The target is a Roadblock/LAMTOR2 domain-containing protein from Desulfuromonas.

Target sequence: MARVTDFITALSALSGVDGYVLAQSNGQILSHNLTDAVSYLPWAKTLIQRCTLLSAGLNNDPFRGVSFQSAGRFIHLFPIRQYHLVVLQPGGSTNPQLFQHIEALIQETVERG

Starting nanobody, numbered sequentially along the chain: QVQLQESGGGLVQAGGSLRLSCAASRSISTPILTNWYRQPPGMQRELVATITGRGKTVYADSVKGRFTISRDRARNTVYLQMNSLKPEDTGVYYCNAIYGSGSGEGAKQYWGQGTQVTVSS

Here is the predicted structure of the unmutated complex.
Amino acid sequence: MARVTDFITALSALSGVDGYVLAQSNGQILSHNLTDAVSYLPWAKTLIQRCTLLSAGLNNDPFRGVSFQSAGRFIHLFPIRQYHLVVLQPGGSTNPQLFQHIEALIQETVERG
Amino acid sequence: QVQLQESGGGLVQAGGSLRLSCAASRSISTPILTNWYRQPPGMQRELVATITGRGKTVYADSVKGRFTISRDRARNTVYLQMNSLKPEDTGVYYCNAIYGSGSGEGAKQYWGQGTQVTVSS
């Protein structure tokens, strides 16, 4: 919990983070700051599952995350152990490297090295 | 309380180099993230470079290959080496550090006051 709380507050401080949802893979929300947080979970789960299978089938590399643009904003999805992270980034953001920043933060705070 | 002090800014000709320093007032722990931001005249503050506690770095595309962020743990100082400077790099550069608390209160964020970098053509 303390590591997750440090992760969430550090994530929220990164330039370009408009909002987030952190949930267990079964859909149980651990933390969020969005009014419509639940609406992201079914398709985020499906995309993470499909990308994980594709990565394993192609080159056996672990799937680390994916970004896509929807409705003029970016949505970043990450599997973190048994959790799924959704991060929203506004279009025209001053941090086009947000995906890489989130990866680095995950490694620093949540995943053991 | 941590205080961050930037130094090393100044006036430099295009193509020149500067090294910015961000010194922390005391050694509580290694930050989760230390960031350099810059604010060009009349524009929004933008993230330029990041170094994690373990030393992983992330750079904005506009500075990649020209700027290098690094850490001196003994001096509690993070550096930004800026090479091949362009007039577009002109702005106030701010140091930002985020420290883990290890508690339910979450990480703590600190900012420096900024240092001016001016690159003349």

All structures and binding outcomes here are computed predictions, and none has been measured.

## Variant 1

The binder's Gly53, in CDR2, makes a backbone hydrogen bond to target Glu108. In CDR3, Ala107 makes backbone hydrogen bonds to target Asp6 and Thr9, and Gln109 grazes target Ala13. If we introduce Gly53Ser/Ala107Leu/Gln109Asp, does predicted binding go down?

Yes, it drops sharply, and the starting design remains the baseline. The model cannot place this variant reliably. Larger side chains may crowd the close backbone contacts at 53 and 107, but no single mutation can be blamed.

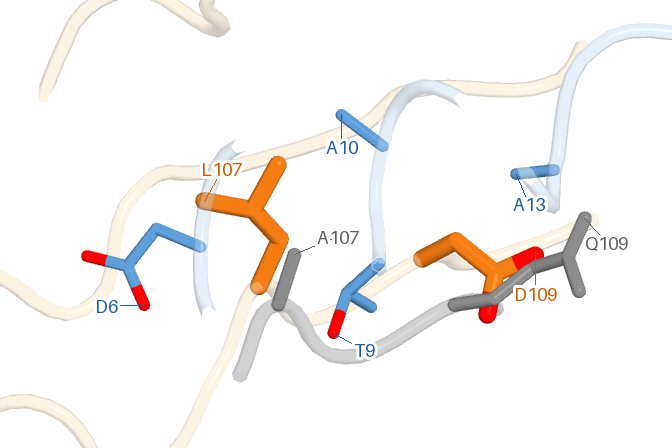
Ala107Leu and Gln109Asp near target Asp6, Thr9, Ala10 and Ala13, with old side chains in gray, new ones in orange and target residues in blue. Only one of the repeated predictions is pictured each time, with dashes for its possible hydrogen bonds; the text follows the consensus of the predictions, so the two can differ.

## Variant 2

Gly102, in the binder's CDR3, hydrogen-bonds to target Asp6 through its backbone. Does Gly102Asn improve predicted recognition of the target?

No, predicted recognition is about the same, and the baseline stays. Asparagine keeps the backbone bond and adds nothing, so its side chain probably matters little here.

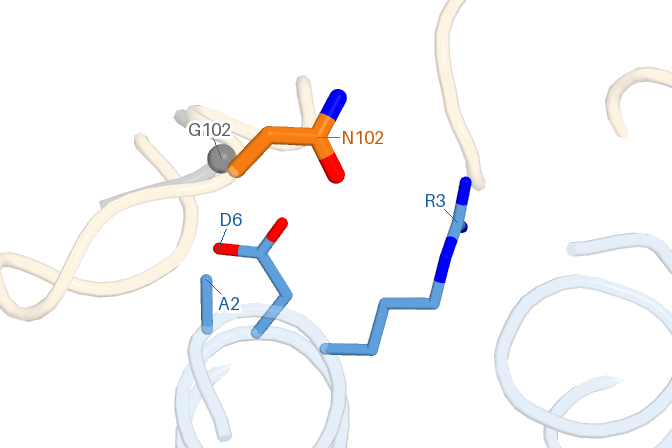
Gly102Asn beside target Ala2, Arg3 and Asp6.

## Variant 3

In the binder's CDR3, Ile98 rests against target Ala10, Glu105 brushes target Thr5, and Gly106 lightly touches target Thr5, Asp6 and Thr9. Is Ile98His/Glu105Ser/Gly106Ala predicted to bind more tightly than the baseline?

No, predicted binding is much weaker, and the mutations are dropped. No dependable complex emerges. A histidine ring may fit poorly against Ala10, or the loop may need glycine's flexibility at 106.

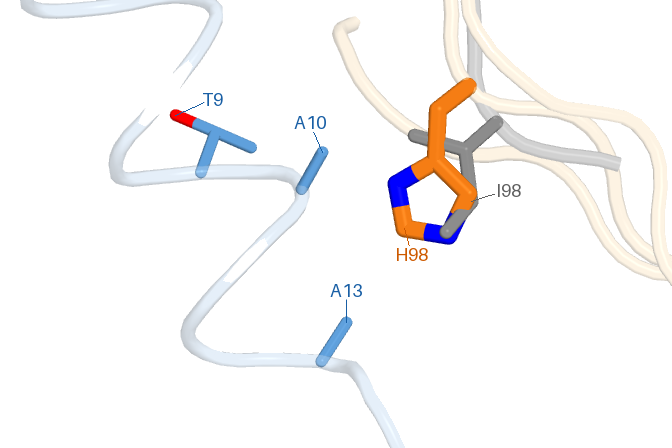
Ile98His with target Thr9, Ala10 and Ala13.

## Variant 4

The binder's Ile98 meets the target's first helix at Ala10. Does Ile98Thr gain or lose predicted affinity?

It gains predicted affinity and becomes the baseline. Thr98 lies against both target Thr9 and Ala10. In CDR1, Ile32 trades target Glu108 for Asp6, Leu33 reaches target Ala10, and Asn35 bonds to the backbone of target Ala13. The binder's Lys56 loses target Ala104, and its Gly102 loses the bond to Asp6. Threonine keeps isoleucine's branched shape but is smaller and more polar, which may let the binder settle closer to this helix.

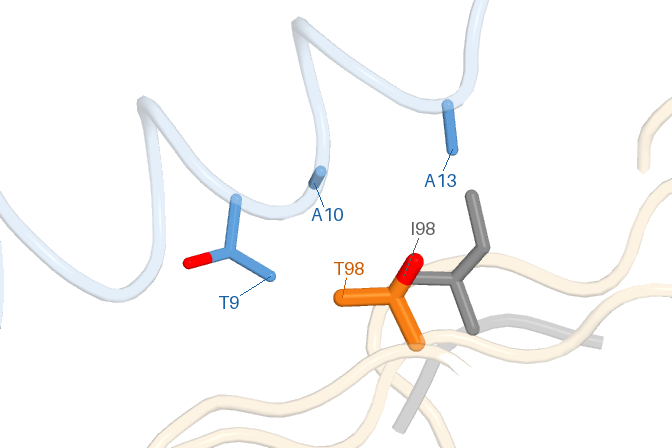
Ile98Thr facing target Thr9, Ala10 and Ala13.

## Variant 5

In the binder's CDR1, Thr30 has no lasting contact and Ile32 leans on target Asp6. Its Gln109 now hydrogen-bonds to target Ser12 and the Thr9 backbone while resting on Ala13. What does Thr30Gln/Ile32His/Gln109Tyr do to predicted binding?

It greatly weakens predicted binding, so the baseline holds. The variant's placement is too uncertain to read contacts from. Losing glutamine's hydrogen bonds is a plausible cause, as is crowding by either new ring.

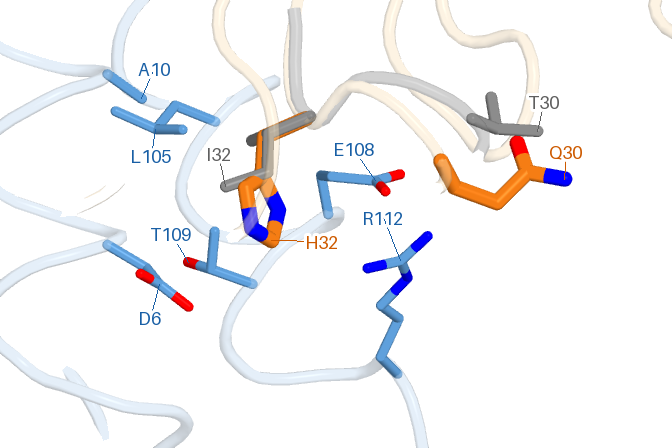
Ile32His and Thr30Gln near target Asp6, Ala10, Glu108 and Arg112.

## Variant 6

The binder's Thr98 sits against target Thr9 and Ala10, Ser101 bonds to target Asp6 through backbone and side chain, and Gln109 bonds to target Thr9 and Ser12. True or false: Thr98Tyr/Ser101Thr/Gln109Ser changes predicted binding very little?

False, predicted binding deteriorates badly, and the baseline is kept. Thr101 preserves the Asp6 bonds, but Ser109 has no stable contact and Tyr98 lies over target Ala10 and Ala13. The binder's Leu33 loses target Ala10 and Leu14, and its Asn35 loses the Ala13 bond. Tyrosine may prop the surfaces apart while serine is too short to replace glutamine, though their effects cannot be separated.

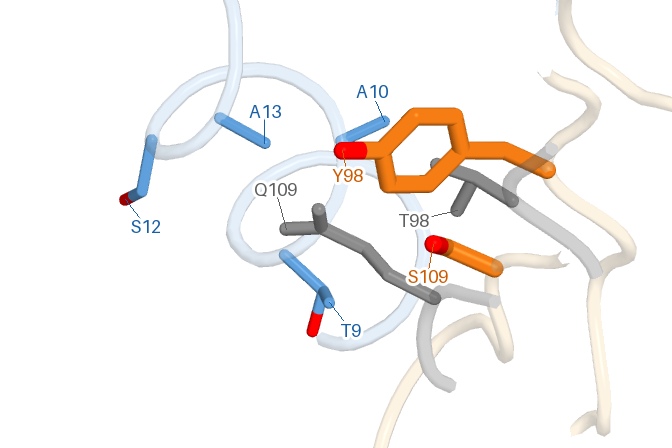
Thr98Tyr and Gln109Ser along target Thr9, Ala10, Ser12 and Ala13.

## Variant 7

Gly100, in the binder's CDR3, only skims target Asp6. If we introduce Gly100Pro, does predicted binding go down?

No, predicted binding holds steady, and the mutation is not adopted. Proline skims target Asp6 and Arg112. The backbones of binder Thr30 and Pro31 gain bonds to Arg112, while binder Ala107 loses target Thr5. The loop appears to tolerate a rigid residue here without benefiting.

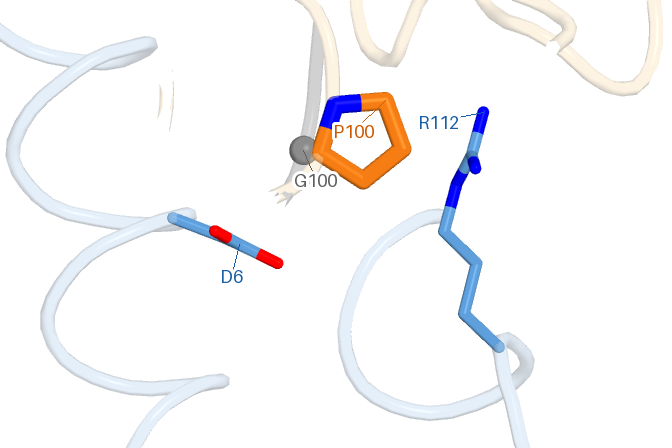
Gly100Pro with target Asp6 and Arg112.

## Variant 8

Arg54, in the binder's CDR2, forms salt bridges with target Glu108 and Glu111, and also hydrogen-bonds to Glu108 and the Gln107 backbone. The binder's Ala107 nestles against target Thr5, Asp6 and Thr9. Does Arg54His/Ala107Arg improve predicted recognition?

No, predicted recognition is far worse, and the baseline stands. The binder docks differently: His54 has no lasting contact, while Arg107 forms a salt bridge with target Asp18 and bonds to the backbones of target Asp18 and Asn33. Lost charge pairing at 54 and added bulk at 107 could each disfavor the earlier arrangement.

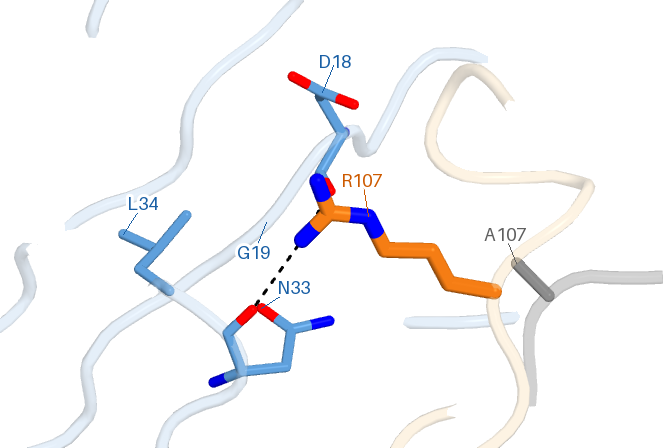
Ala107Arg near target Asp18, Gly19, Asn33 and Leu34, with the baseline binder overlaid on the variant's pose.

## Variant 9

The binder's Thr30 has no stable contact, and Lys108, in CDR3, just reaches target Thr9. Is Thr30Ile/Lys108Arg predicted to bind more tightly than the baseline?

No, predicted binding is essentially unchanged, and neither mutation is kept. Ile30 finds no partner and Arg108 still only grazes Thr9, although binder Lys56 regains target Ala104. Both positions seem peripheral, and arginine preserves lysine's charge.

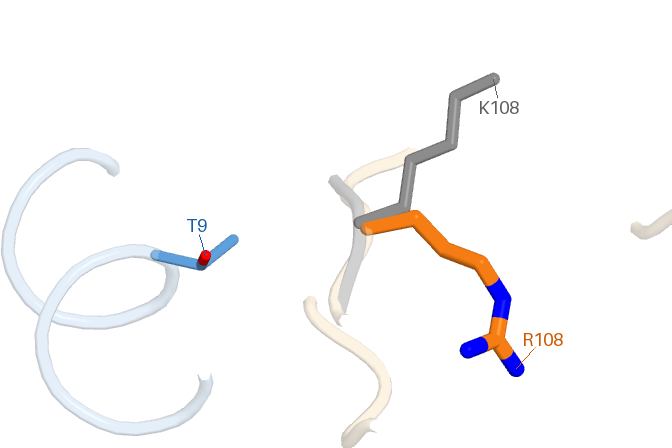
Lys108Arg next to target Thr9.

## Variant 10

Val58, in the binder's CDR2, presses against Gln100 and His101 on the target's C-terminal helix. Does Val58Asn gain or lose predicted affinity?

It loses a great deal of predicted affinity, and valine stays. The model finds no convincing way to dock the variant. Asparagine is similar in size but polar and differently shaped, suggesting that this spot depends on valine's compact, nonpolar fit.

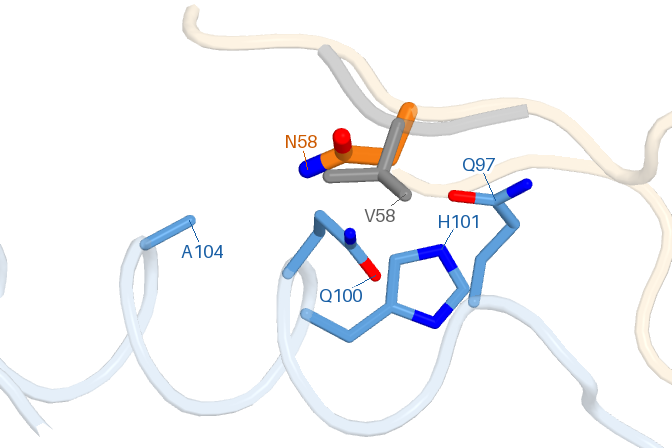
Val58Asn among target Gln97, Gln100, His101 and Ala104.

## Variant 11

The binder's Leu33 fills a hydrophobic patch formed by target Ala10, Leu14 and Leu105, and its Arg54 pairs with target Glu108 and Glu111. What does Leu33Ile/Arg54Ser do to predicted binding?

It weakens predicted binding, so the baseline is retained. Ile33 only brushes Ala10 and Leu14. Ser54 hydrogen-bonds to Glu108 and touches target Arg112 but cannot form salt bridges. Binder Asn35 and Tyr37 lose their contacts with target Ala13 and Ser15, respectively, while binder Lys56 gains target Ala104 and Val58 gains target Gln97. Looser hydrophobic contact and the missing charge may both contribute.

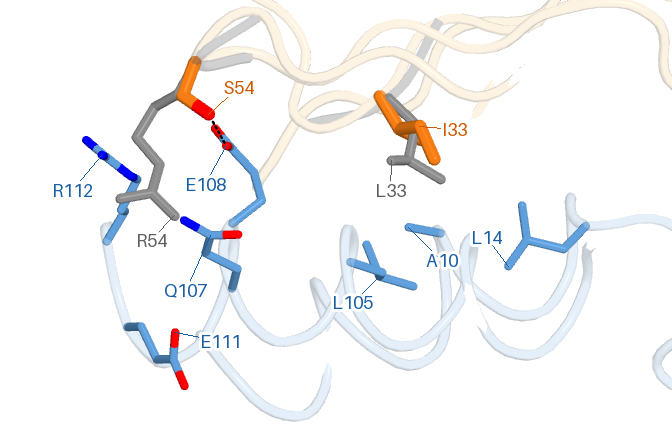
Leu33Ile and Arg54Ser with target Ala10, Leu14, Leu105, Glu108 and Glu111.

## Variant 12

The binder's Ile32 rests on target Asp6, which its Gly100 also grazes. True or false: Ile32Val/Gly100Pro changes predicted binding very little?

False, predicted binding deteriorates, and the pair is discarded. Val32 touches target Ala10 instead of Asp6, Pro100 skims target Asp6 and Arg112, and binder Asn35 loses its bond to target Ala13. Because Gly100Pro alone was neutral on this baseline, the shorter side chain at 32 is the likelier cause.

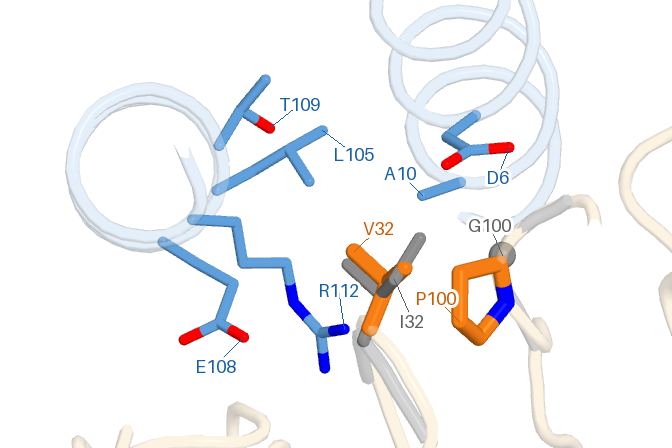
Ile32Val and Gly100Pro near target Asp6, Ala10, Leu105 and Arg112.

## Variant 13

The binder's Ala107 tucks against target Thr5, Asp6 and Thr9. If we introduce Ala107Asn, does predicted binding go down?

Yes, it drops steeply, and alanine stays. Asn107 holds no stable contact, and the gain of target Ala104 by binder Lys56 does not compensate. This single mutation suggests that the spot suits a small nonpolar side chain, consistent with the earlier leucine and arginine variants.

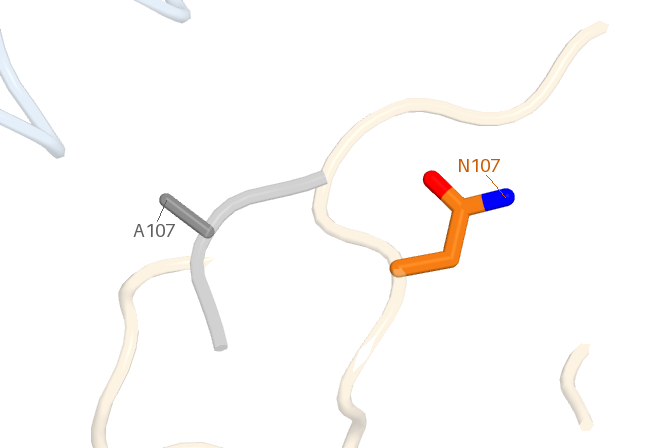
Ala107Asn, with the baseline binder overlaid on the variant's pose and no target residue near enough to draw.

## Variant 14

The binder's Val58 contacts target Gln100 and His101, its Thr98 contacts target Thr9 and Ala10, and its Ala107 contacts target Thr5, Asp6 and Thr9. Does Val58Leu/Thr98Tyr/Ala107Ser improve predicted recognition?

No, predicted recognition worsens greatly, and the baseline remains. No trustworthy arrangement is found. Each mutation enlarges a side chain at a close contact, so crowding is plausible, but none can be singled out.

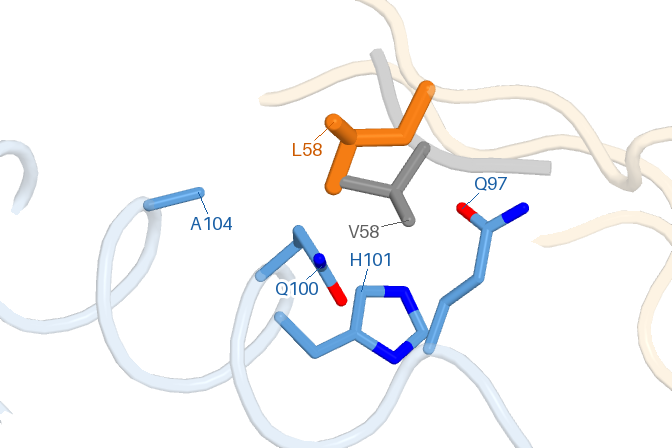
Val58Leu beside target Gln97, Gln100, His101 and Ala104.

## Variant 15

Lys56, in the binder's CDR2, touches and hydrogen-bonds to target Gln107, while Ser101, in CDR3, bonds to target Asp6. Is Lys56Arg/Ser101His predicted to bind more tightly than the baseline?

Yes, it is predicted to bind more tightly, and both mutations join the baseline. Arg56 keeps the Gln107 bond, lies against target Glu103 and Ala104, and forms a salt bridge with Glu103. The binder's His101 keeps the Asp6 bonds and adds contact with target Ala2. Each larger side chain seems to extend the interface while preserving its predecessor's role, so either or both could be responsible.

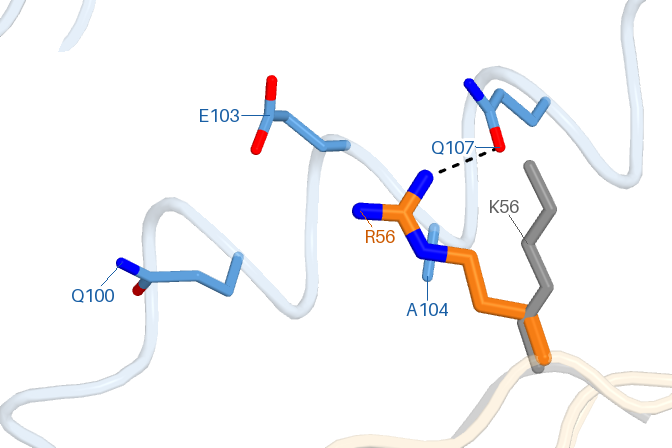
Lys56Arg with target Gln100, Glu103, Ala104 and Gln107.

## Variant 16

In the binder's CDR3, Gly100 lightly touches target Asp6, and Ser103 has no lasting contact. Does Gly100Pro/Ser103Tyr gain or lose predicted affinity?

Neither, predicted affinity is about the same, and the baseline is unchanged. Pro100 again grazes target Asp6 and Arg112, Tyr103 finds no partner, and binder Ile32 adds target Ala10. Both mutated side chains probably lie too far out to matter much.

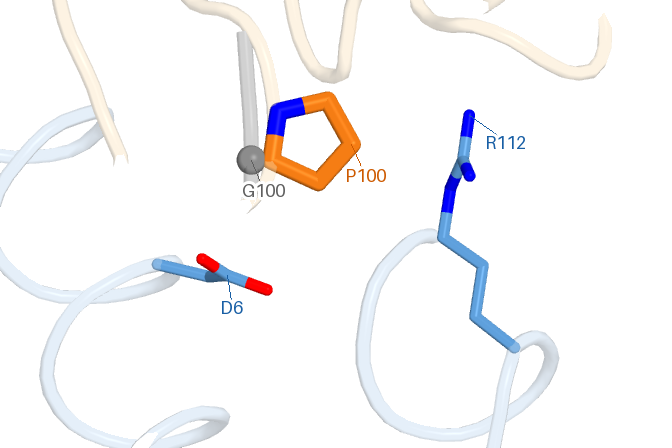
Gly100Pro near target Asp6 and Arg112.

## Variant 17

The binder's Thr30 in CDR1, Thr57 in CDR2 and Ser103 in CDR3 all lack stable target contacts. What does Thr30Ile/Thr57Ile/Ser103Tyr do to predicted binding?

It strengthens predicted binding, and this variant becomes the baseline. The Ile30 backbone bonds to target Arg112 and binder Ile32 adds target Ala10, while Ile57 and Tyr103 make no lasting contact. The contacts explain little, since similar gains appeared in the neutral variants 7 and 16. An effect on loop shape is possible, but no single mutation can be credited.

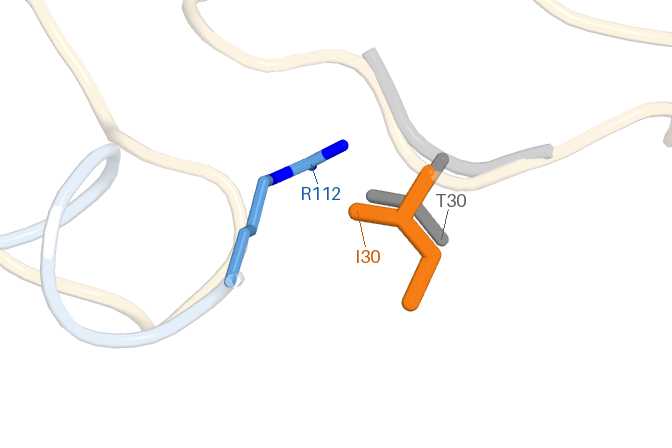
Thr30Ile beside target Arg112.

## Variant 18

The binder's Val58 still sits against target Gln100 and His101. True or false: Val58Tyr changes predicted binding very little?

False, predicted binding deteriorates sharply, and valine is kept. Tyr58 retains those partners, adds target Ala104 and bonds to the Gln100 backbone. Binder Ile32, Thr52 and Arg54 also gain contacts with target Thr109, Glu108 and Gln107, respectively. However, binder Ile30 and Pro31 lose their bonds to target Arg112, and Ile32 leaves target Ala10. The ring may shift the whole binder. Together with the asparagine and leucine variants, this suggests that both size and nonpolar character matter at 58.

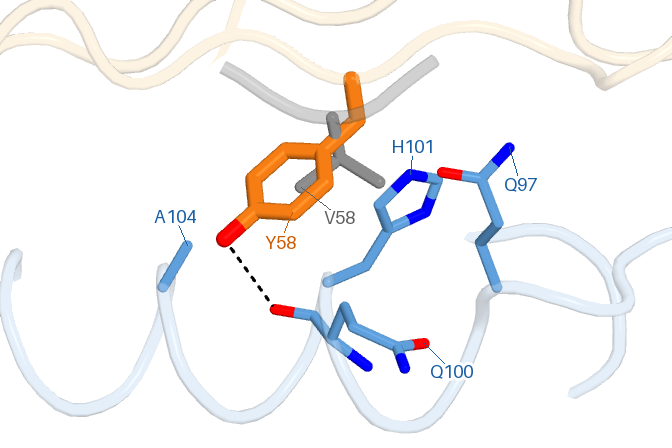
Val58Tyr against target Gln97, Gln100, His101 and Ala104.

## Variant 19

The binder's Asn35 bonds to the backbone of target Ala13. Its Arg54 bonds to target Glu108 and forms a salt bridge with Glu111, and Tyr59, in CDR2, brushes target Gln97. If we introduce Asn35Arg/Arg54Tyr/Tyr59Phe, does predicted binding go down?

Yes, it falls heavily, and the baseline stays. The model yields no reliable complex. Arginine may be too long for position 35, and tyrosine removes the positive charge at 54, but neither mutation was tried alone.

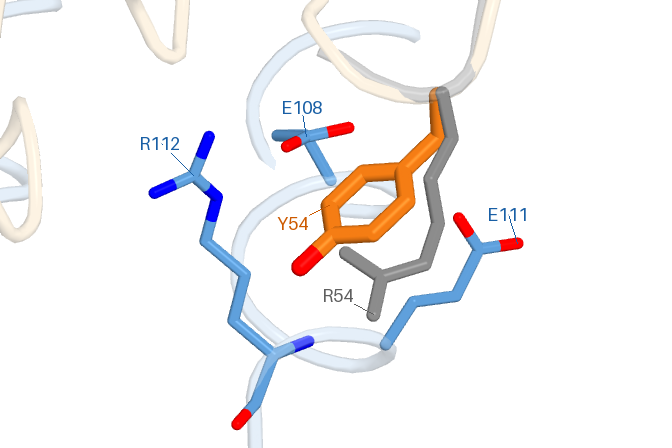
Arg54Tyr near target Glu108, Glu111 and Arg112, with the variant overlaid on the baseline's pose.

## The resulting design

The best design is variant 17, which carries Thr30Ile/Lys56Arg/Thr57Ile/Ile98Thr/Ser101His/Ser103Tyr. It is predicted to bind far better than the starting nanobody, and its interface is modelled with confidence.

Final sequence: QVQLQESGGGLVQAGGSLRLSCAASRSISIPILTNWYRQPPGMQRELVATITGRGRIVYADSVKGRFTISRDRARNTVYLQMNSLKPEDTGVYYCNATYGHGYGEGAKQYWGQGTQVTVSS

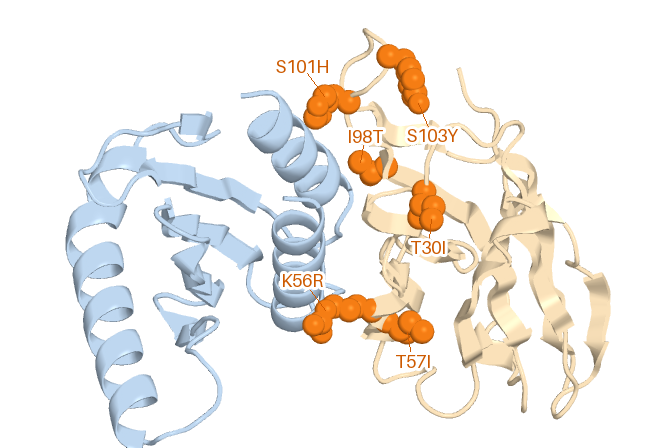
The whole final complex, with the target in pale blue, the binder in pale orange and side chains that differ from the start as orange spheres.

## What this target wants

The predictions favor a binder that fits closely across the target's first and last helices. Against the first, they favor small side chains: threonine at binder position 98, over target Thr9 and Ala10, and alanine at 107, over target Thr5, Asp6 and Thr9. Hydrogen-bonding residues surround these, with binder His101 at target Asp6, Gln109 at target Thr9 and Ser12, and Asn35 and framework Tyr37 at the backbone of target Ala13. The binder's Ile32 and Leu33 supply hydrophobic contact, the leucine reaching target Ala10, Leu14 and Leu105.

Against the last helix, the predictions favor compact, nonpolar Val58 on target Gln100 and His101, supported by binder Leu47 and Thr50. They also favor a positive Arg54 facing target Glu108 and Glu111, although its replacements all came with other mutations. The binder's Arg56 lies along target Ala104 and Gln107, but its salt bridge to Glu103 is absent from the final model.

The clearest changes to avoid are asparagine or tyrosine at binder position 58 and asparagine at 107. Evidence from combined mutations also argues against rings at 98, replacing Gln109, shortening Ile32 and reshaping Leu33. Binder positions 100, 102, 103 and 108 appear tolerant of the substitutions tried. Throughout, the predictions favor preserving the fit across both helices over adding contacts at any one spot.